# Designing a minibinder for arsenate reductase

The target is arsenate reductase from Marivirga atlantica.

Target sequence: MEINFIYNSNALQEREALGYVKSLGNHKINETDVYNNALTERMLADIARKLNVMVSDLLDPENDKYKDELKDADFEDNDILKMICEDFSLLRTPIMLFKEGAKFVKSPYDTNSIDMALEDIQSTMANSDEK

Starting minibinder sequence: MSFSEILNEMERLFRELKNNDLSKEELERRREIFLELMERFFELIQSGEIASPEEKARFIRYSQGFYKYIEIKLHQ

This is the structural model for those sequences.
Amino acid sequence: MEINFIYNSNALQEREALGYVKSLGNHKINETDVYNNALTERMLADIARKLNVMVSDLLDPENDKYKDELKDADFEDNDILKMICEDFSLLRTPIMLFKEGAKFVKSPYDTNSIDMALEDIQSTMANSDEK
Amino acid sequence: MSFSEILNEMERLFRELKNNDLSKEELERRREIFLELMERFFELIQSGEIASPEEKARFIRYSQGFYKYIEIKLHQ
């Protein structure tokens, strides 16, 4: 039904993933560019809960700062959320966010991964809309 | 540009990707142009233009084909 696509507009791959998702045509896609629509710490905590992951799992494992400084450190959740809000390049994106949950886009180039994520969201939203 | 003109250019870029060995920089340039074409397609829809079922099917086919070949080229 309605999906919030959270992404980094400076990344060509993520803009491509957004374009592909919009091409599928069956959902209202709201675009949240992390550099134009700042996410708050509370929103990030809610996103981690909806993803069913630890807050530390919101950190992009391919990010150089993560690999160099954060990977081996034991930060508290509130510190991680603050770090992400100060530098959104640390956030693992894209994320598809919907009413009852969220999904990472595992690979912007893997069309099967994107298709599978949309099918899961579509099934989940149909069930929750009937509450 | 019309939906048909956008789709013709998307098809041309898809065929170019399939038929040529492109450098990493050339691939990135083609990806940017292709993305601009997709964005123009959506701009027409947002402006109230209605794409036919055939035009929508072409859009999906060319975008899926293009990105499948991009994946192949980048993964070697």

Every structure and binding outcome here is computed by a model, and none is measured.

## Around target Leu12, Glu16 and the Tyr109 loop

Step 1 is Tyr67→Lys, in binder helix 3, and its predicted effect is to weaken binding. Tyr67 lies against target Glu16, and with lysine the model finds no reliable docking. Lysine could in principle pair with the glutamate, but that apparently does not replace a broad aromatic surface. The starting sequence remains the working design.

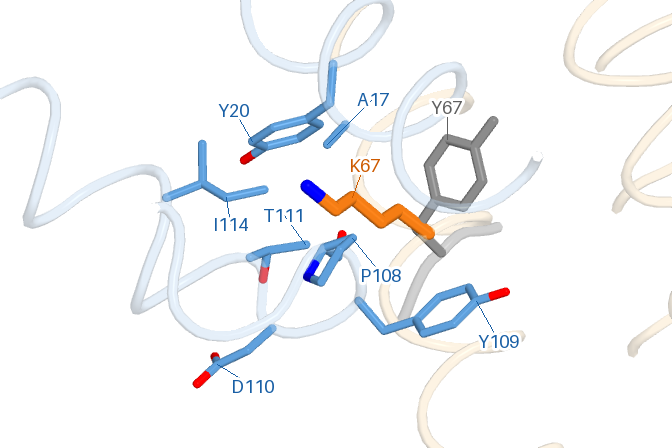
Tyr67→Lys laid onto the earlier pose near target Tyr20, Tyr109 and Thr111, with the old side chain gray, the new one orange and target residues blue. Dashes in these pictures mark polar contacts in a single prediction; the description keeps to bonds found in a majority of the models.

Step 2, Tyr67→Asn, is a predicted regression from the working design. Asparagine is short and polar, and the binder's placement is again uncertain. Since a neutral replacement also loses, the likely problem is the missing ring against target Glu16.

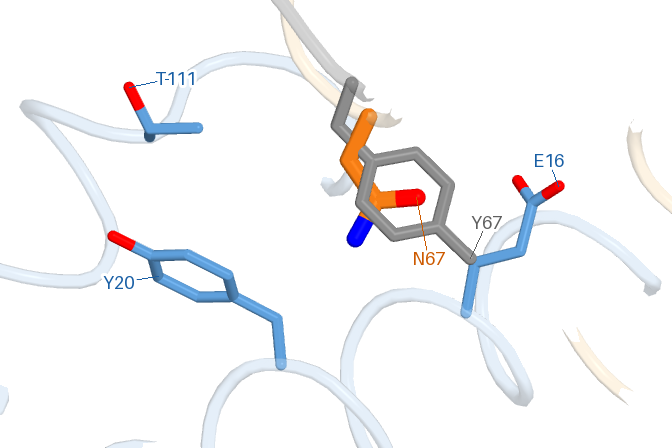
Tyr67→Asn laid onto the earlier pose, with target Glu16, Tyr20 and Thr111.

In step 3, Glu28→Arg, in binder helix 2, appears in the model to impair binding. Glu28 only grazes target Leu12, yet reversing its charge leaves no dependable pose. So slight a contact does not explain the result.

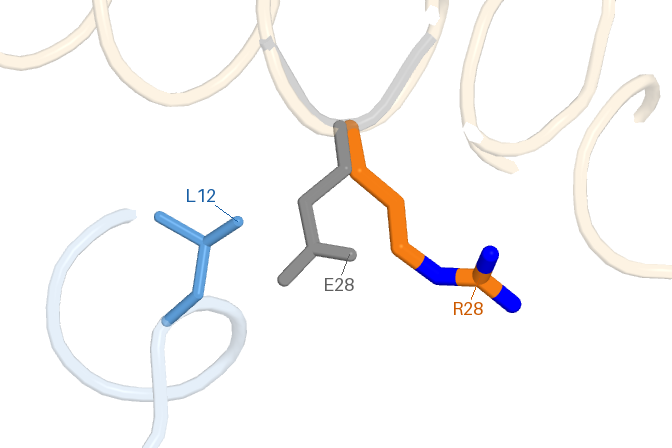
Glu28→Arg laid onto the earlier pose, beside target Leu12.

The Glu71→Leu variant of step 4 is a weaker predicted binder than the working design. Glu71, in helix 3, rests against target Tyr109 and Asp110, bringing like charges close together. Leucine removes that charge but yields no convincing complex, perhaps because a purely hydrophobic side chain suits this polar loop poorly.

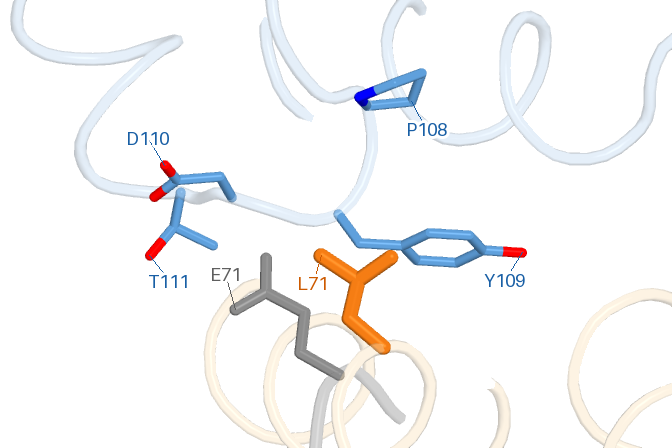
Glu71→Leu laid onto the earlier pose, by target Tyr109, Asp110 and Thr111.

The step 5 mutant, Arg31→Asn/Lys68→Thr, is expected to bind less avidly than the working design. Arg31, in helix 2, touches target Leu12, forms a salt bridge with Glu16 and hydrogen-bonds to Tyr109, while Lys68, in helix 3, just brushes target Thr111. The variant has no well-defined pose. Losing arginine's reach and charge is the likelier cause, but the changes are not separated. No change has been kept so far.

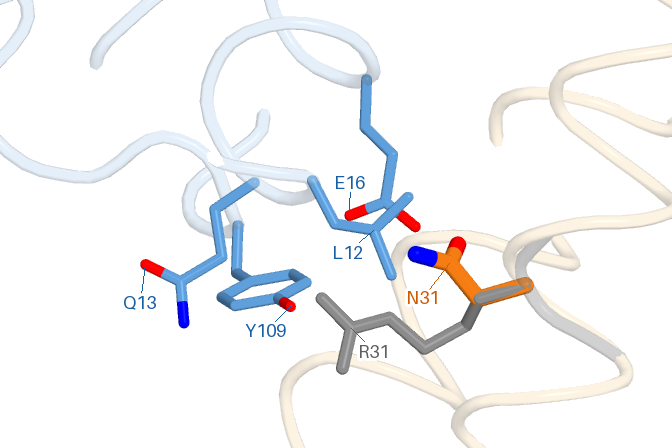
Arg31→Asn laid onto the earlier pose, with target Leu12, Glu16 and Tyr109.

## Along binder helix 3

What Ile60→Ala does in step 6 is greatly strengthen predicted binding. Both residues make only glancing contact with target Ser23. Elsewhere, binder Tyr67 gains contact with target Tyr20, and binder Phe42 loses contact with target Gly19. Trimming a branched side chain may let the helix settle better, although the contacts do not fully explain so large a gain. Ala60 enters the working design.

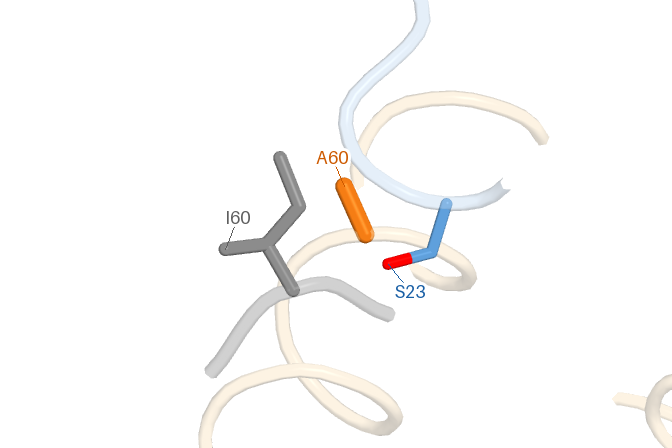
Ile60→Ala beside target Ser23.

Step 7, Glu71→His, is a large predicted regression. Histidine removes the like-charge approach to target Asp110 and lies against both it and Tyr109. Binder His75 also reaches Tyr109, while binder Leu74 loses it. These contacts look reasonable and do not account for the drop. As with leucine, removing the negative charge is not enough, and Glu71 stays.

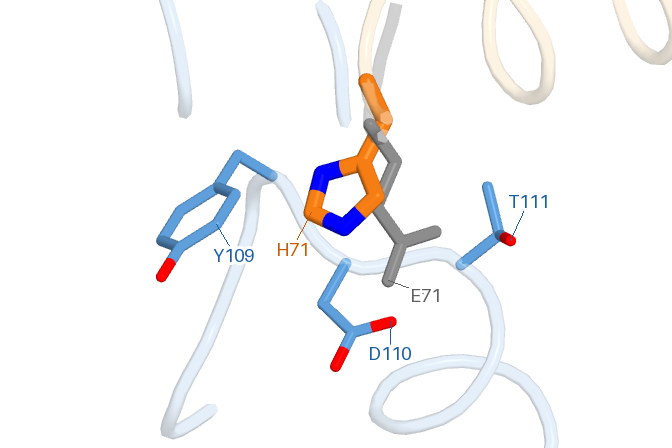
Glu71→His with target Tyr109, Asp110 and Thr111.

In step 8, Tyr67→Ser appears to impair modelled binding severely. In the working design the ring spans target Glu16 and Tyr20, whereas the serine variant cannot be placed with confidence. Lysine, asparagine and serine differ in size and charge, but all lack the ring, suggesting that its flat surface is what matters.

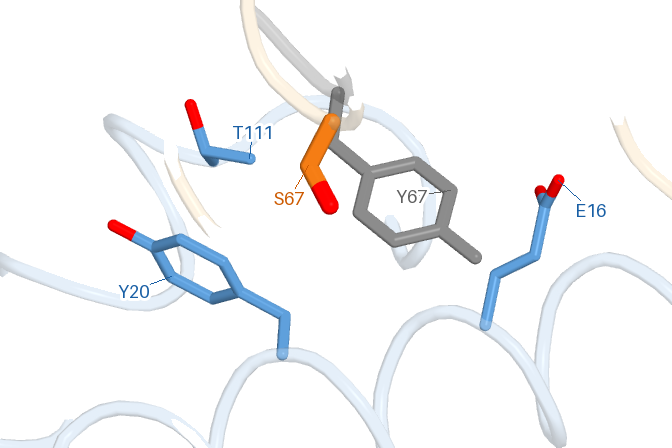
Tyr67→Ser with target Glu16, Tyr20 and Thr111.

The Leu74→Phe variant of step 9 is a much weaker predicted binder. Phenylalanine meets target Tyr109 just as leucine does, while binder Arg31 loses contact with target Leu12. The larger, stiffer side chain may shift this end of the interface without adding a partner. Leu74 is retained.

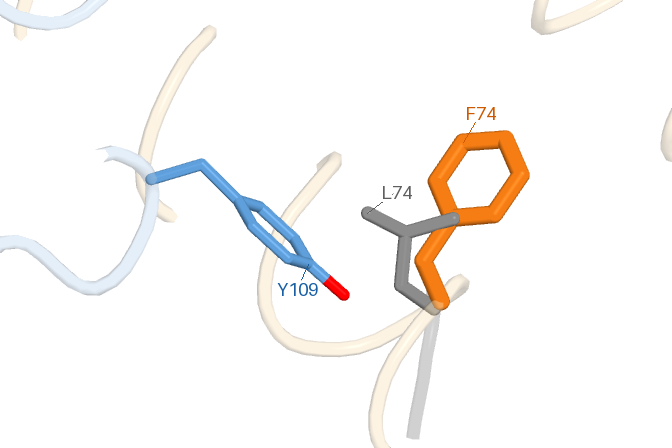
Leu74→Phe against target Tyr109.

## Binder helix 2 together with helix 3

The step 10 mutant, Met38→Thr/Tyr67→Asn, should, by prediction, bind far less avidly than the working design. Met38, in helix 2, covers target Gly19, where the absence of a side chain leaves room for a long, flexible neighbor. Tyr67 covers target Glu16 and Tyr20. With both shortened, no reliable pose emerges. Asn67 is already unfavorable alone in step 2, so the cost of Thr38 is unknown.

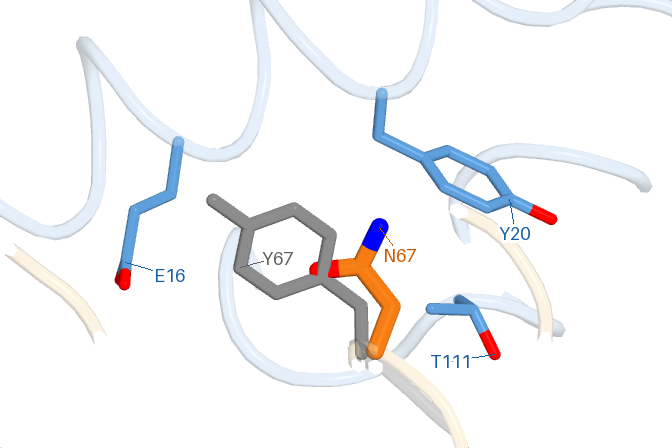
Tyr67→Asn laid onto the earlier pose, near target Glu16, Tyr20 and Thr111.

In step 11, the computed effect of Phe42→Met/Glu71→Asn is to weaken binding sharply. Phe42, in helix 2, leans on target Lys22, whose long hydrocarbon stem can suit an aromatic ring, and Glu71 sits near target Asp110. The variant's docking is uncertain, and either change, or both, could be responsible.

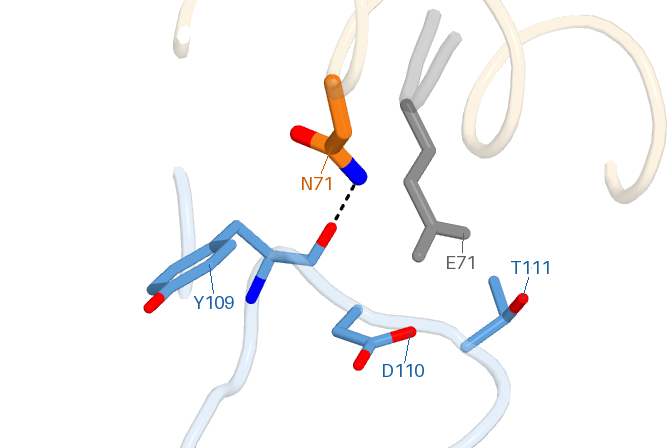
Glu71→Asn with target Tyr109, Asp110 and Thr111.

Step 12, Leu35→Asn/Lys68→Val, is a steep predicted regression. Leu35, in helix 2, nestles against target Arg15 and Glu16, but asparagine holds no lasting contact. Lys68 only skims target Tyr20 and Thr111, whereas valine meets Ala17, Tyr20 and Val21 in a different binding pose. New hydrophobic contacts need not signal progress when the whole binder has moved.

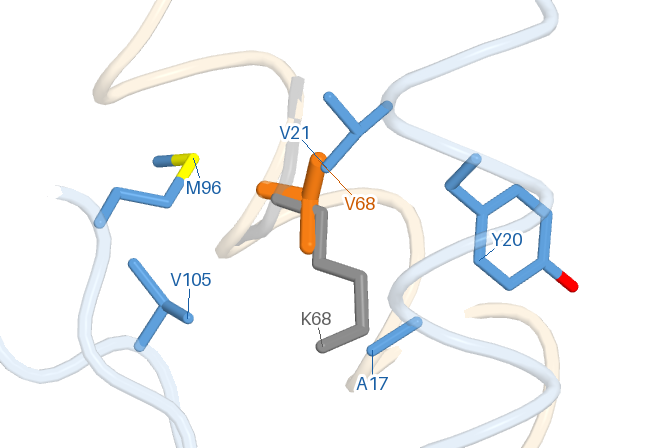
Lys68→Val with target Ala17, Tyr20 and Val21, the old binder laid onto the variant's pose.

In step 13, Glu28→Tyr/Leu35→Asp appears to impair computed binding heavily. Glu28 is marginal beside target Leu12, while Leu35 lies along target Arg15 and Glu16. The variant has no dependable pose. Aspartate might attract Arg15, but it could also repel Glu16 and offers little nonpolar surface. Both polar replacements of Leu35 fare badly, although each comes with a second change.

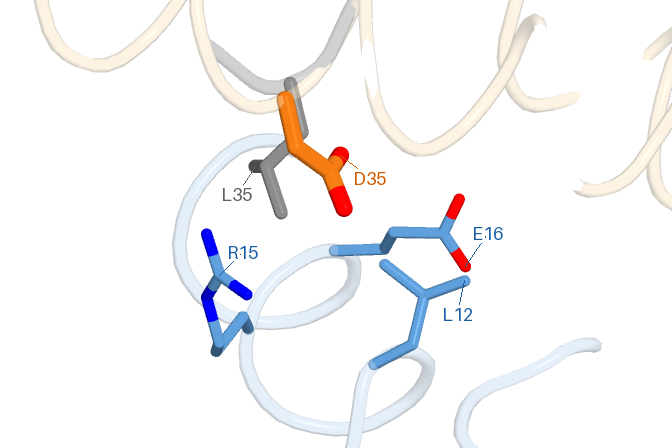
Leu35→Asp laid onto the earlier pose, with target Leu12, Arg15 and Glu16.

The Glu39→His/Phe59→Tyr variant of step 14 is a far weaker predicted binder. In the working design, Glu39 of helix 2 forms a salt bridge with target Arg15, and Phe59 of helix 3 rests on target Ser23. The variant docks differently: His39 touches and hydrogen-bonds to target Arg42, while Tyr59 meets target Asn37 and hydrogen-bonds to the backbone of Ala38. These bonds apparently do not compensate for the original contacts. The working design still carries only Ile60→Ala.

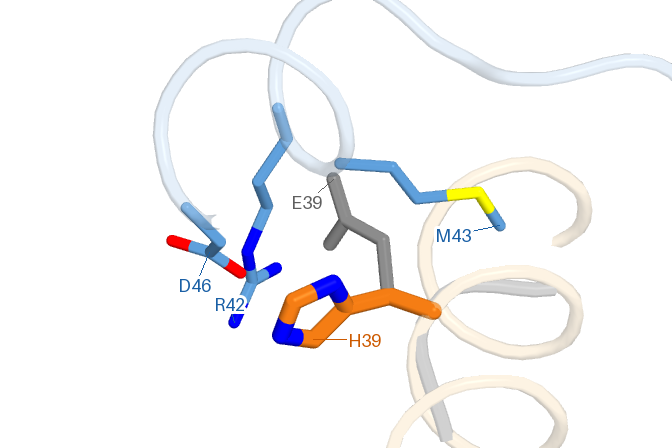
Glu39→His with target Arg42, Met43 and Asp46, the old binder laid onto the variant's pose.

## The middle of helix 3 and the far end of helix 2

The step 15 mutant, Ser63→Val/Glu71→His, is expected to bind far more avidly than the working design. Ser63, in helix 3, scarcely reaches target Ser23, but valine presses against both Ser23 and Tyr20. His71 removes the like charge near target Asp110, lies against that residue and Tyr109, and hydrogen-bonds to the Tyr109 backbone. Binder Phe42 regains target Gly19, while binder Arg31, Tyr67 and Leu74 lose target Leu12, Tyr20 and Tyr109, respectively.

His71 alone is strongly unfavorable in step 7, on the same background, so adding Val63 reverses the outcome. Valine may seat the helix so that histidine can reach the backbone. Val63 is never tried alone, so whether His71 adds to the gain remains open. Both changes join the working design.

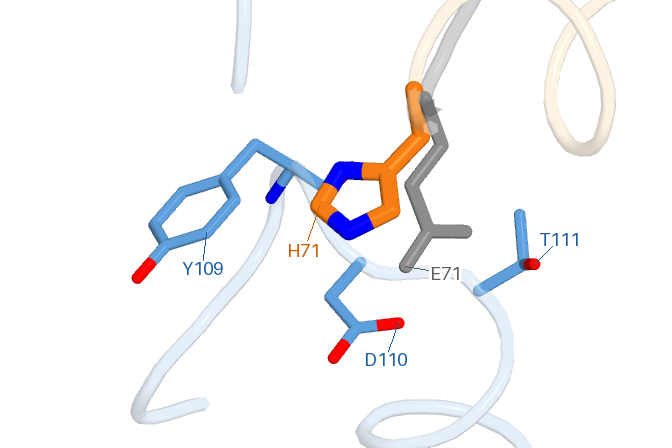
Glu71→His with target Tyr109, Asp110 and Thr111.

What Ser47→Asn does in step 16 is leave predicted binding about as it is. Neither residue at this helix 2 position keeps contact with the target, which probably explains why swapping one small polar group for another matters little. Ser47 stays.

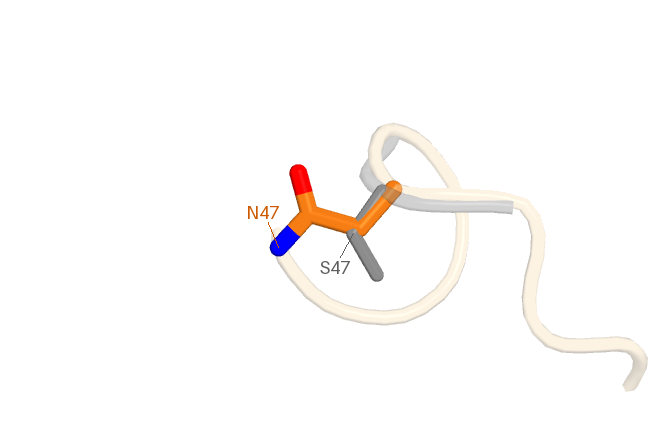
Ser47→Asn, with no target residue close enough to be drawn.

Step 17, Met38→Tyr/Ala60→Leu, is a large predicted regression. Met38 fits over target Gly19 and Ala60 sits at the fringe of target Ser23. With both enlarged, the model finds no reliable docking. Crowding is plausible and agrees with the gain from shrinking residue 60 in step 6, but neither change is isolated, and neither is kept.

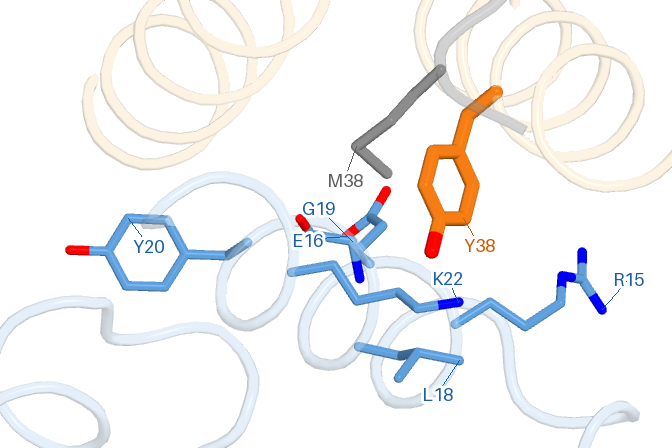
Met38→Tyr with target Arg15, Gly19 and Lys22.

## What the target wants from a binder

The best design is that of step 15, carrying Ile60→Ala/Ser63→Val/Glu71→His. It is predicted to bind far better than the start, with a confidently modelled interface.

Final sequence: MSFSEILNEMERLFRELKNNDLSKEELERRREIFLELMERFFELIQSGEIASPEEKARFARYVQGFYKYIHIKLHQ

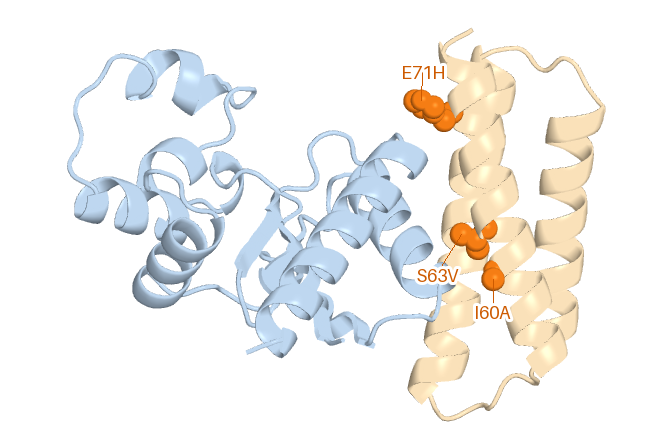
The final complex, with the target pale blue, the binder pale orange and the side chains that differ from the start as orange spheres.

The predictions favor largely nonpolar coverage of the target helix from Arg15 to Leu24, supported by salt bridges. On binder helix 2, Arg31 pairs with target Glu16 and Glu39 with target Arg15. Leu35 lies along those same target residues, Met38 covers Gly19, and Phe42 covers Gly19 and Lys22. These binder positions are varied only in paired changes, so their individual requirements are less certain.

On binder helix 3, the clearest preferences are for the aromatic Tyr67 against target Glu16 and for a small residue at 60. A compact hydrophobe at 63 fills the space by target Tyr20 and Ser23, flanked by binder Phe59 on Ser23 and binder Gln64 on Tyr20 and Leu24. Histidine at 71 engages the target's Tyr109–Asp110 loop, but is favored only alongside Val63.

The predictions argue against replacing the ring at binder position 67 with a polar side chain, placing arginine at 28 or phenylalanine at 74, and removing the charge at 71 on its own. More tentatively, they disfavor polar residues at 35, added bulk at 38 and 60, and giving up either salt bridge.